# Editing a minibinder against an Alteromonadaceae Rho-GAP domain-containing protein

The target was a Rho-GAP domain-containing protein from Alteromonadaceae, possibly just one domain of it.

Target sequence: MQTIIQSLSENVQLIYRKSIDADQVISRLQHDGKGKFSAVFAKDAGFTTSSRLFKPYVQELANEVLSLEKLDEAAVKAQLPNLVKKMELLLKTLNQLQKTAR

Starting binder: MSEEEEEEEEELEELEKLYKRAGKKGRELHYELMKLFADAPPEIRRRIIRFLLTLFRFLEEERKR

Here is the predicted structure of the unmutated complex.
């Protein structure tokens, strides 16, 4: 259980570093008036955050990973599917943005 | 074989290839997650598999940079 939580925390740190670069790109596009950017993710993605930038979503994910340390194995197992869904969405979207911005 | 089962099989095949290139920590995460969800409903297991596949693809792209 601790191996899973520690690995997820390390991957969130990587995602966070990537979100800083992605948010710089998004901010430039929004400043130039190029595009009508709604929230990065729809409400049905499972985030409580709604933002035009990635960093607030990554902060929410980071807090959720930290909260797993307080839970027993059964509770962690119950929450992990939704948590990894959020991580998957972030990873896919960040990778797509990086390919498009290059 | 249904389309969903065929798609899952293809995802597992790709994951196996990426697994071999993953580092020790990546392989440990894969093992622990698959073990934890071994008895889970198929939809939940597929969620875990897709996450691992996406993570390993992302980490492989990071190594190329």
């Amino acid at each position: 259980m601790q191996t899973i939580i520690q690995s997820l925390s390390e991957n969130v740190q990587l995602i966070y570093r990537k979100s800083i670069d992605a948010d710089q790109v998004i901010s430039r596009l929004q400043h130039d008036g190029k595009g009508k950017f709604s929230a990065v993710f729809a409400k049905d993605a499972g985030f409580t955050t709604s933002s035009r930038l990635f960093k607030p979503y990554v902060q929410e994910l980071a807090n959720e990973v930290l909260s797993l340390e307080k839970l027993d194995e059964a509770a962690v197992k119950a929450q992990l599917p939704n948590l990894v869904k959020k991580m998957e969405l972030l990873l896919k979207t960040l990778n797509q943005l990086q390919k498009t911005a290059r | 074989m249904s389309e969903e089962e065929e798609e899952e099989e293809e995802e597992l095949e790709e994951l196996e290839k990426l697994y071999k290139r993953a580092g020790k920590k990546g392989r440990e995460l894969h093992y622990e997650l698959m073990k934890l969800f071994a008895d889970a409903p198929p939809e939940i297991r597929r969620r875990i598999i897709r996450f691992l596949l996406t993570l390993f693809r992302f980490l492989e792209e990071e190594r190329k940079r």

The target's site was almost entirely helical, with hydrophobic residues (I4, L8, L80, P81, V84, L91) among polar and charged ones (E10, N11, K18, K77, E88). The 65-residue binder faced it mainly with helices 2 and 3.

Every structure and binding change here was computed by a model judging predicted interfaces, and none was measured. Each mutant edited the binder, starting from the best design so far.

## Mutant 1

The edits were L to H at position 33, D to A at 39, F to V at 51 and E to D at 61. I read them as a large predicted loss for binding. The model could not place the mutant reliably. Previously, binder L33 had packed against target I4, D39 had paired with target K77, and F51 had covered target L8, V84 and M87. Disturbing any of these could have been costly.

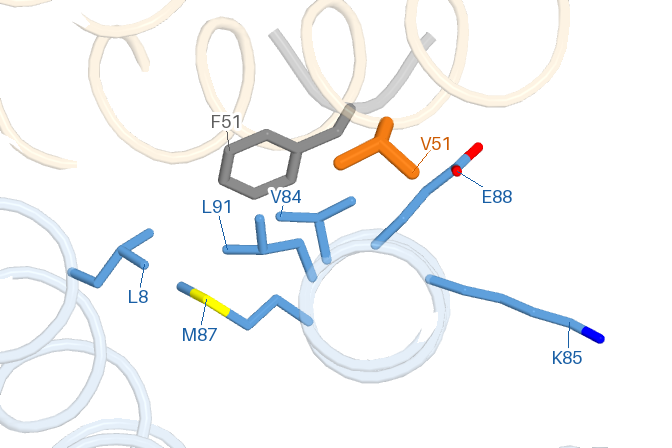
F to V at position 51, overlaid on the earlier pose, with the old side chain gray, the new orange, and target residues including L8, V84 and M87 blue. Dashes in these pictures mark polar contacts in a single prediction; the text counts only contacts that most of the models share.

## Mutant 2

With E to K at position 28 and L to F at 55, predicted affinity fell. Binder K28 settled against target T3, while F55 met target N11 and L91 as leucine had. These contacts did not explain the decline.

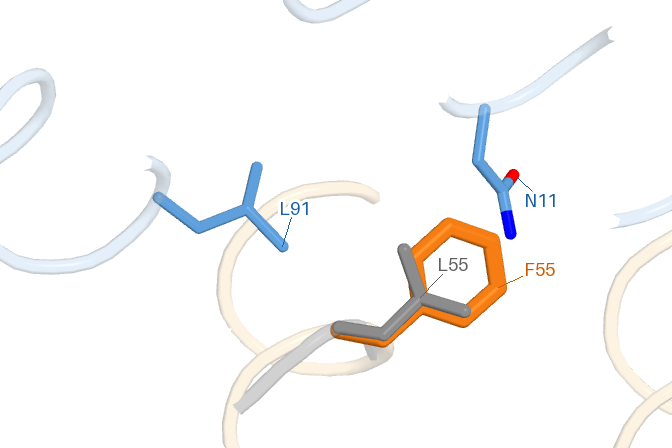
L to F at position 55, with target N11 and L91.

## Mutant 3

The model suggested that G to A at position 26, E to R at 28, Y to D at 31 and E to Q at 32 left affinity higher than before. Of these helix 2 residues, only Q32 held steady contact, staying against target I4 and adding a hydrogen bond to target T3. Its amide, which can donate as well as accept hydrogen bonds, may have helped, though no edit was isolated. All four were carried forward.

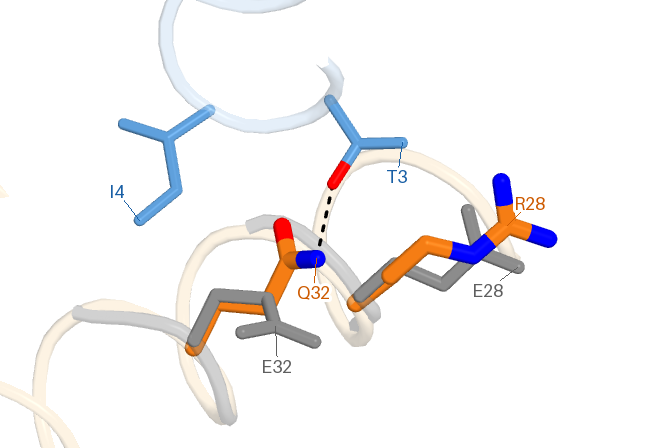
E to Q at position 32 and E to R at 28, with target T3 and I4.

## Mutant 4

Together, Q to N at position 32, L to S at 36, R to V at 47 and R to A at 65 were a predicted loss for binding. The shorter N32 lost the hydrogen bond to target T3, and S36 gave up packing against target M1 and K77. Helix 2 may have needed the longer side chains.

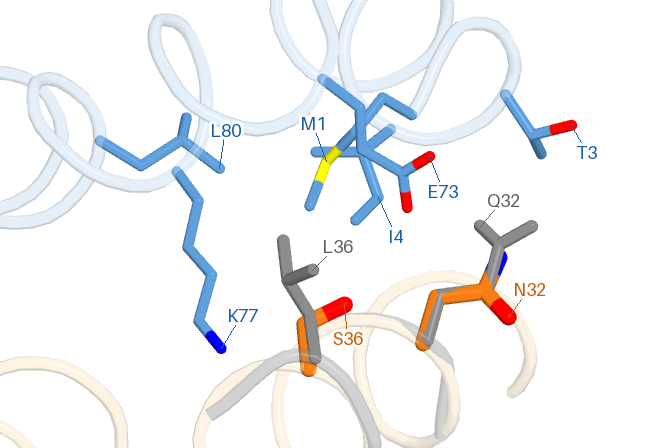
L to S at position 36 and Q to N at 32, with target M1, T3, I4 and K77.

## Mutant 5

For Q to A at position 32, F to W at 37, I to T at 44 and F to L at 58, predicted affinity fell sharply. No dependable complex emerged. The edits removed the Q32 amide and altered three packing residues: F37 against target K77, L80 and P81, I44 against target P81, and F58 around target L91. The culprit remained unclear.

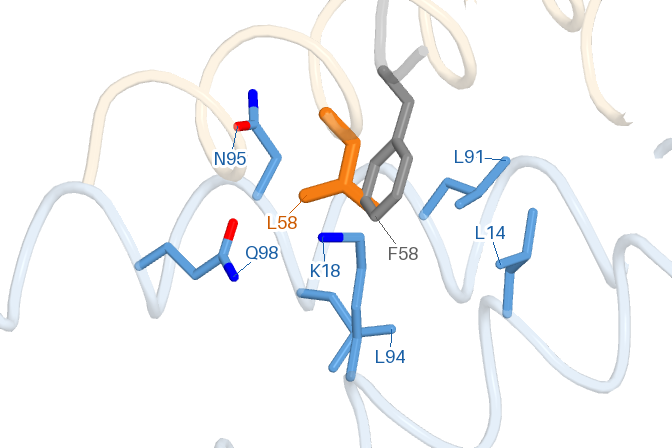
F to L at position 58, with target L14, K18, L91 and N95.

## Mutant 6

The model suggested that L to A at position 18, A to S at 40 and R to A at 63 left affinity about where it was. None of the original residues had steadily contacted the target, and the new loop serine only grazed target K77. The edits were not kept.

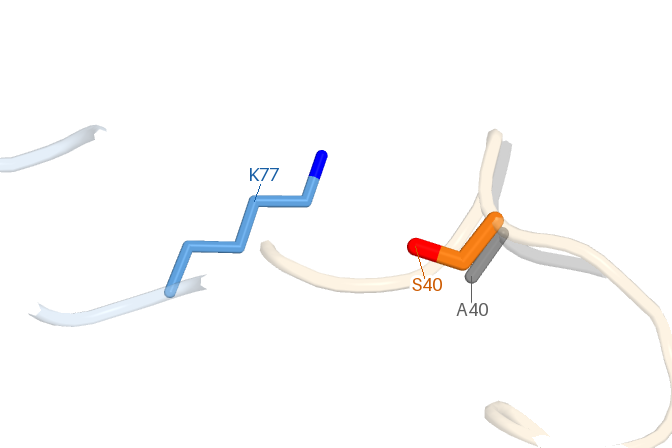
A to S at position 40, with target K77.

## Mutant 7

I read R to E at position 47, L to F at 55 and E to Q at 61 as a predicted loss for binding. Binder R47 had lain against target P81 and K85, whereas the shorter E47 only brushed the lysine. Its negative charge may also have been unwelcome near target E88. F55 again retained leucine's partners.

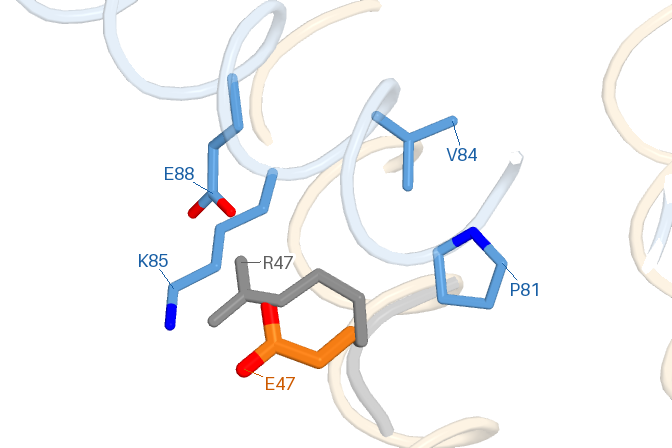
R to E at position 47, with target P81, K85 and E88.

## Mutant 8

With Q to L at position 32, I to L at 48 and R to N at 65, computed affinity dropped steeply. Binder L32 still met target I4, but its hydrocarbon side chain could not hydrogen-bond to target T3. That perhaps contributed, though it hardly explained so large a drop. L48 and N65 made only glancing contacts.

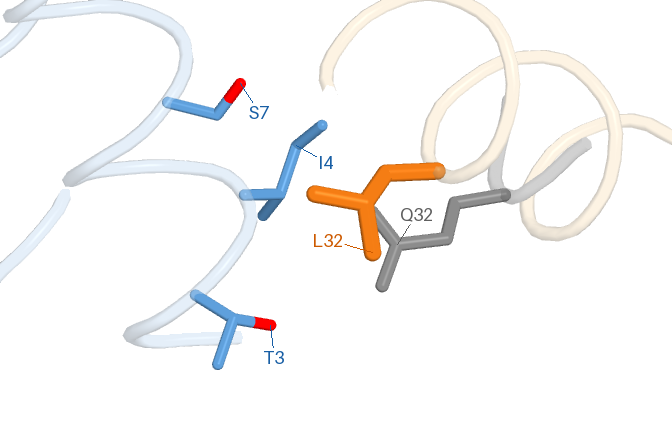
Q to L at position 32, with target T3, I4 and S7.

## Mutant 9

The model suggested that L to A at position 55, F to Y at 58 and E to M at 62 left affinity far lower. The mutant's placement was uncertain. Alanine probably could not fill leucine's space beside target N11 and L91, tyrosine added a hydroxyl near target leucines, and methionine lacked the charge that had paired with target K18.

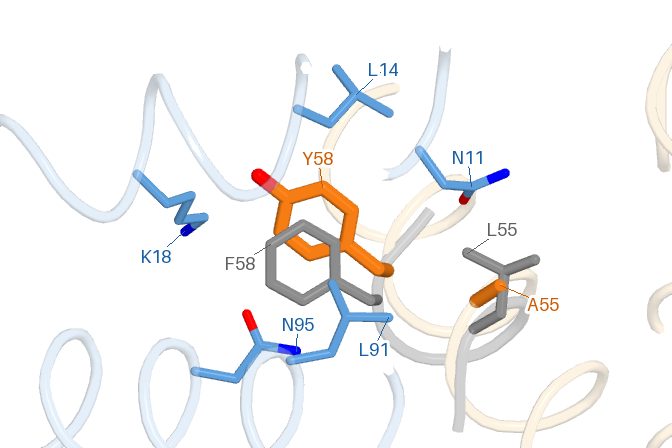
F to Y at position 58 and L to A at 55, with target N11, L14, K18 and L91.

## Mutant 10

For K to R at position 25 and F to I at 37, the prediction was a loss for binding. Binder I37 lost the ring's contacts with target K77, L80 and P81, plausibly through shorter reach. R25 also failed to keep the salt bridge to target E10.

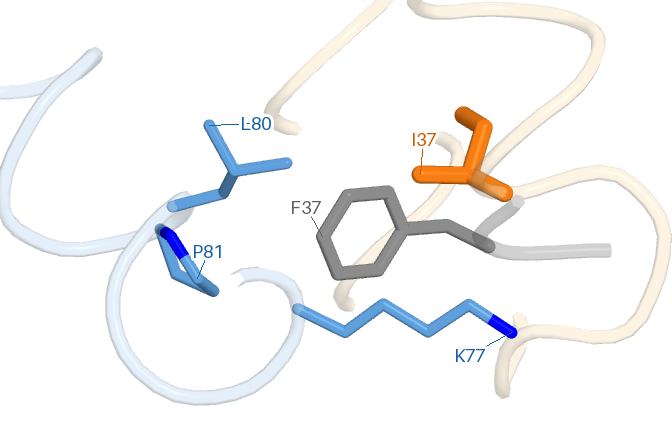
F to I at position 37, with target K77, L80 and P81.

## Mutant 11

With Q to R at position 32, L to I at 36, L to W at 55 and L to F at 59, predicted affinity fell sharply. There were local gains: I36 reached target I4 and L80, and W55 hydrogen-bonded to target N11. However, R32 lost the hydrogen bond to target T3, and binder L29 left target I4 and S7. The added bulk may have shifted the helices.

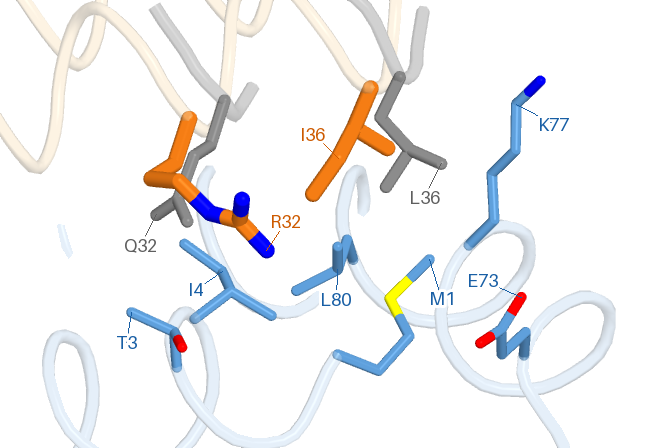
L to I at position 36 and Q to R at 32, with target M1, T3, I4, K77 and L80.

## Mutant 12

The model suggested that E to S at position 62 and R to M at 65 left affinity roughly unchanged. S62 lost a salt bridge to target K18, while M65 removed a positive charge near target K18 and R102. The effects may have cancelled, or both been small. Neither edit was kept.

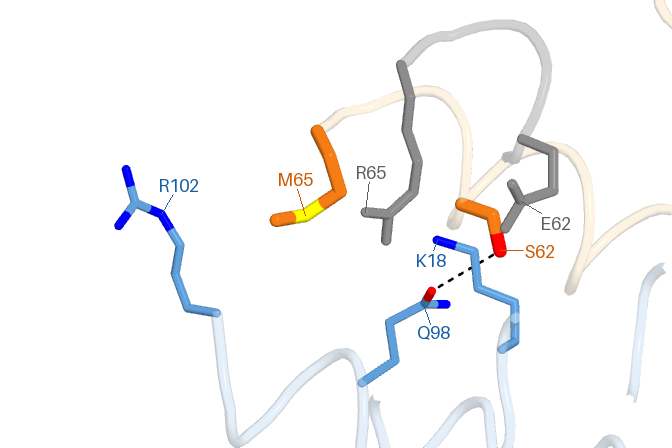
E to S at position 62 and R to M at 65, with target K18, Q98 and R102.

## Mutant 13

I read K to R at position 25, P to V at 42, F to I at 56 and L to A at 59 as a non-event for predicted binding. R25 traded the salt bridge for packing against target E10 and N11, and the other positions had little or no target contact. The best design so far stood.

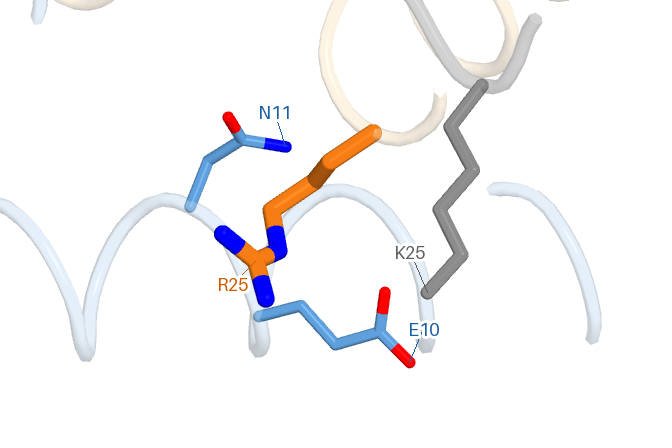
K to R at position 25, with target E10 and N11.

## Mutant 14

With R to S at position 50, L to N at 55 and F to I at 58, predicted affinity rose. On helix 3, S50 replaced a salt bridge to target E88 with a hydrogen bond and removed a positive charge beside target K92. N55 hydrogen-bonded to target N11, while I58 kept target L91 and N95 but released target L14 and K18. Better polar matching and less repulsion were plausible reasons. All three edits were carried forward.

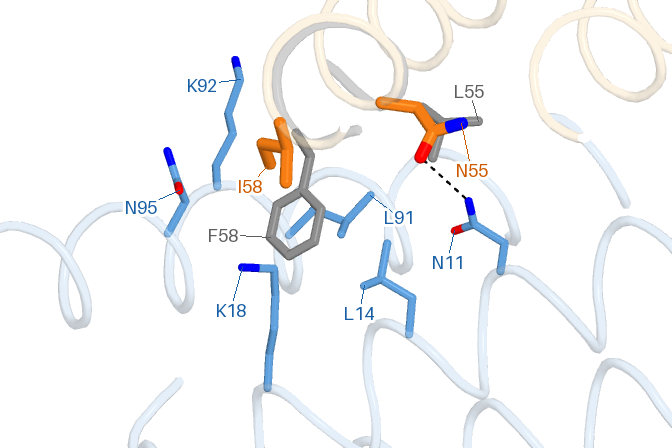
F to I at position 58 and L to N at 55, with target N11, L91 and N95.

## Mutant 15

The model suggested that F to L at position 37 and T to R at 54 left affinity much lower. L37 only skimmed the patch that phenylalanine had covered. R54 exchanged a hydrogen bond to target E88 for a salt bridge, but brought positive charge near target K92. Lost packing and repulsion could both have contributed.

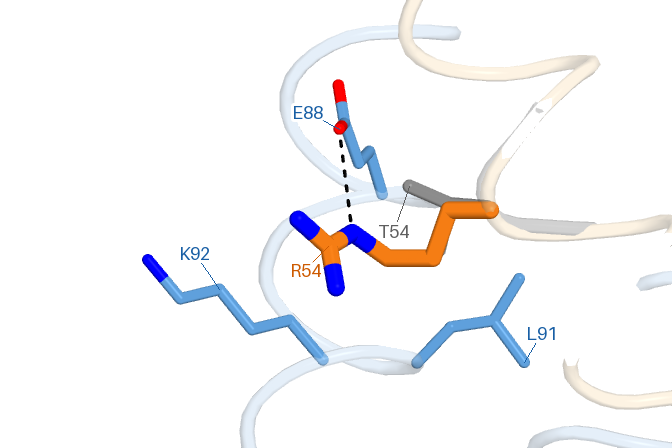
T to R at position 54, with target E88, L91 and K92.

## Mutant 16

Together, K to I at position 25 and P to V at 42 were a predicted gain for binding. Their own contacts did not explain it: I25 scarcely reached target E10, and V42 stayed off the interface. Elsewhere, binder D39 gained a salt bridge to target K77, hinting at an indirect effect. Both edits were carried forward.

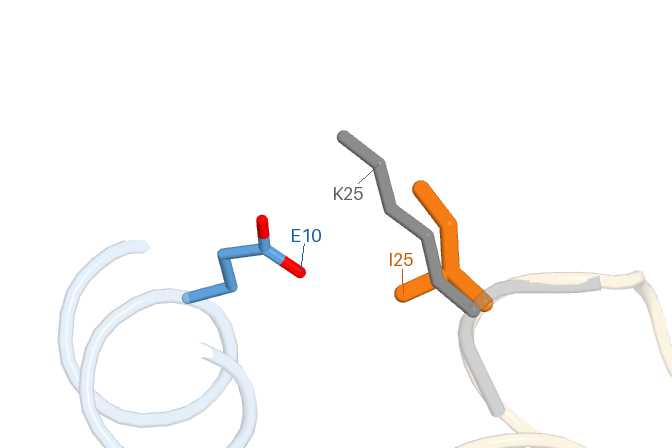
K to I at position 25, with target E10.

## Mutant 17

For E to R at position 6, I to V at 48, N to L at 55 and I to F at 58, predicted affinity fell relative to the best design so far. With the starting residues back at 55 and 58, the N55 hydrogen bond to target N11 disappeared, and binder E61 lost its links to target N95 and K99. Extra packing apparently did not compensate.

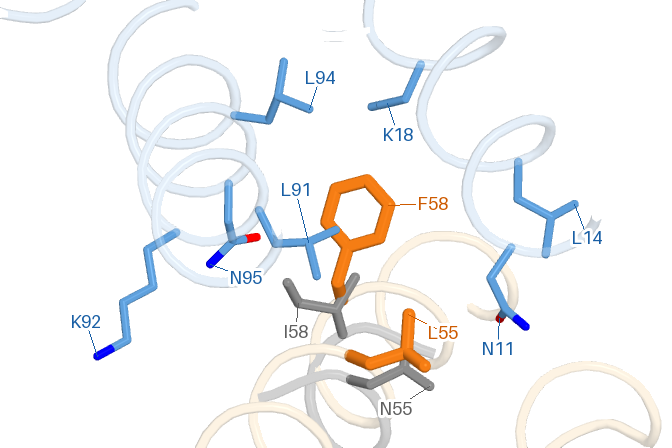
I to F at position 58 and N to L at 55, with target N11, K18, L91 and L94.

## Mutant 18

The model suggested that D to M at position 39 and E to Q at 61 left affinity far lower. It found no convincing bound arrangement. Binder D39 had formed a salt bridge with target K77, and E61 another with target K99. Neutralizing both may have loosened the two ends of the interface.

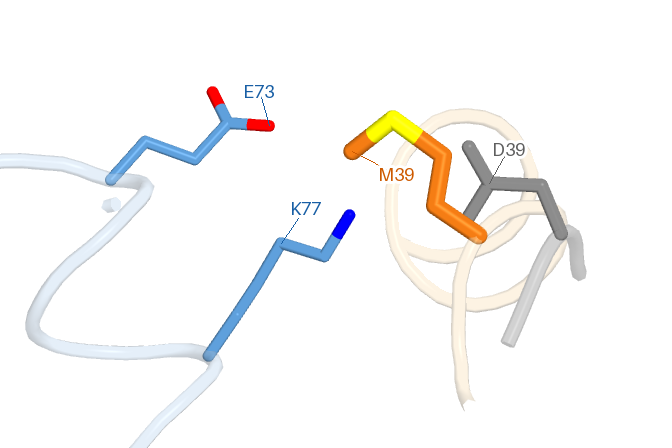
D to M at position 39, overlaid on the earlier pose, with target E73 and K77.

## What this target wants from a binder

The overall best was mutant 16, which included the edits of mutants 3 and 14. It had a confidently modelled interface and was predicted to bind far better than the start.

Final binder: MSEEEEEEEEELEELEKLYKRAGKIARRLHDQLMKLFADAPVEIRRRIISFLLTNFRILEEERKR

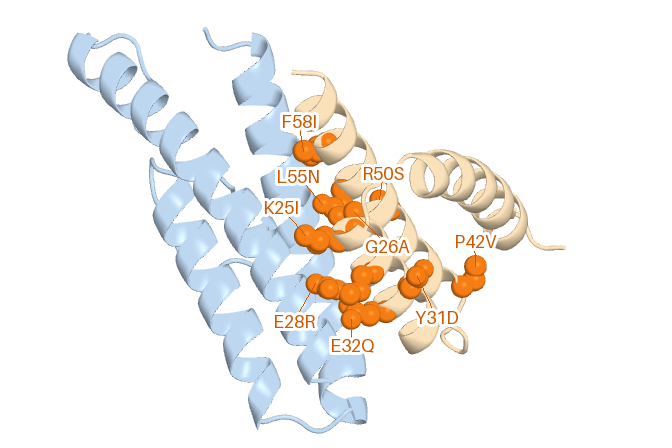
The final complex, with the target pale blue, the binder pale orange and side chains differing from the start as orange spheres.

The predictions favored a hydrophobic middle: binder L29, L33 and L36 against target L8, I4 and M1, F37 and I44 around target P81, and F51 over target V84 and M87. At position 58, isoleucine sufficed to cover target L91.

Around this, they favored neutral hydrogen-bonding side chains: Q32 for target T3 or S7, N55 for target N11, and S50 and T54 for target E88, which also paired with binder R47. Acidic residues at binder positions 39 and 61 met target K77 and K99, whereas the charges at binder positions 25 and 62 appeared dispensable.

The predictions disfavored mutants that replaced binder Q32, L36, F37 or R47, put an aromatic ring at 55, placed arginine at 54 beside target K92, or neutralized both 39 and 61. Because every mutant combined edits, these single-position preferences remain inferences.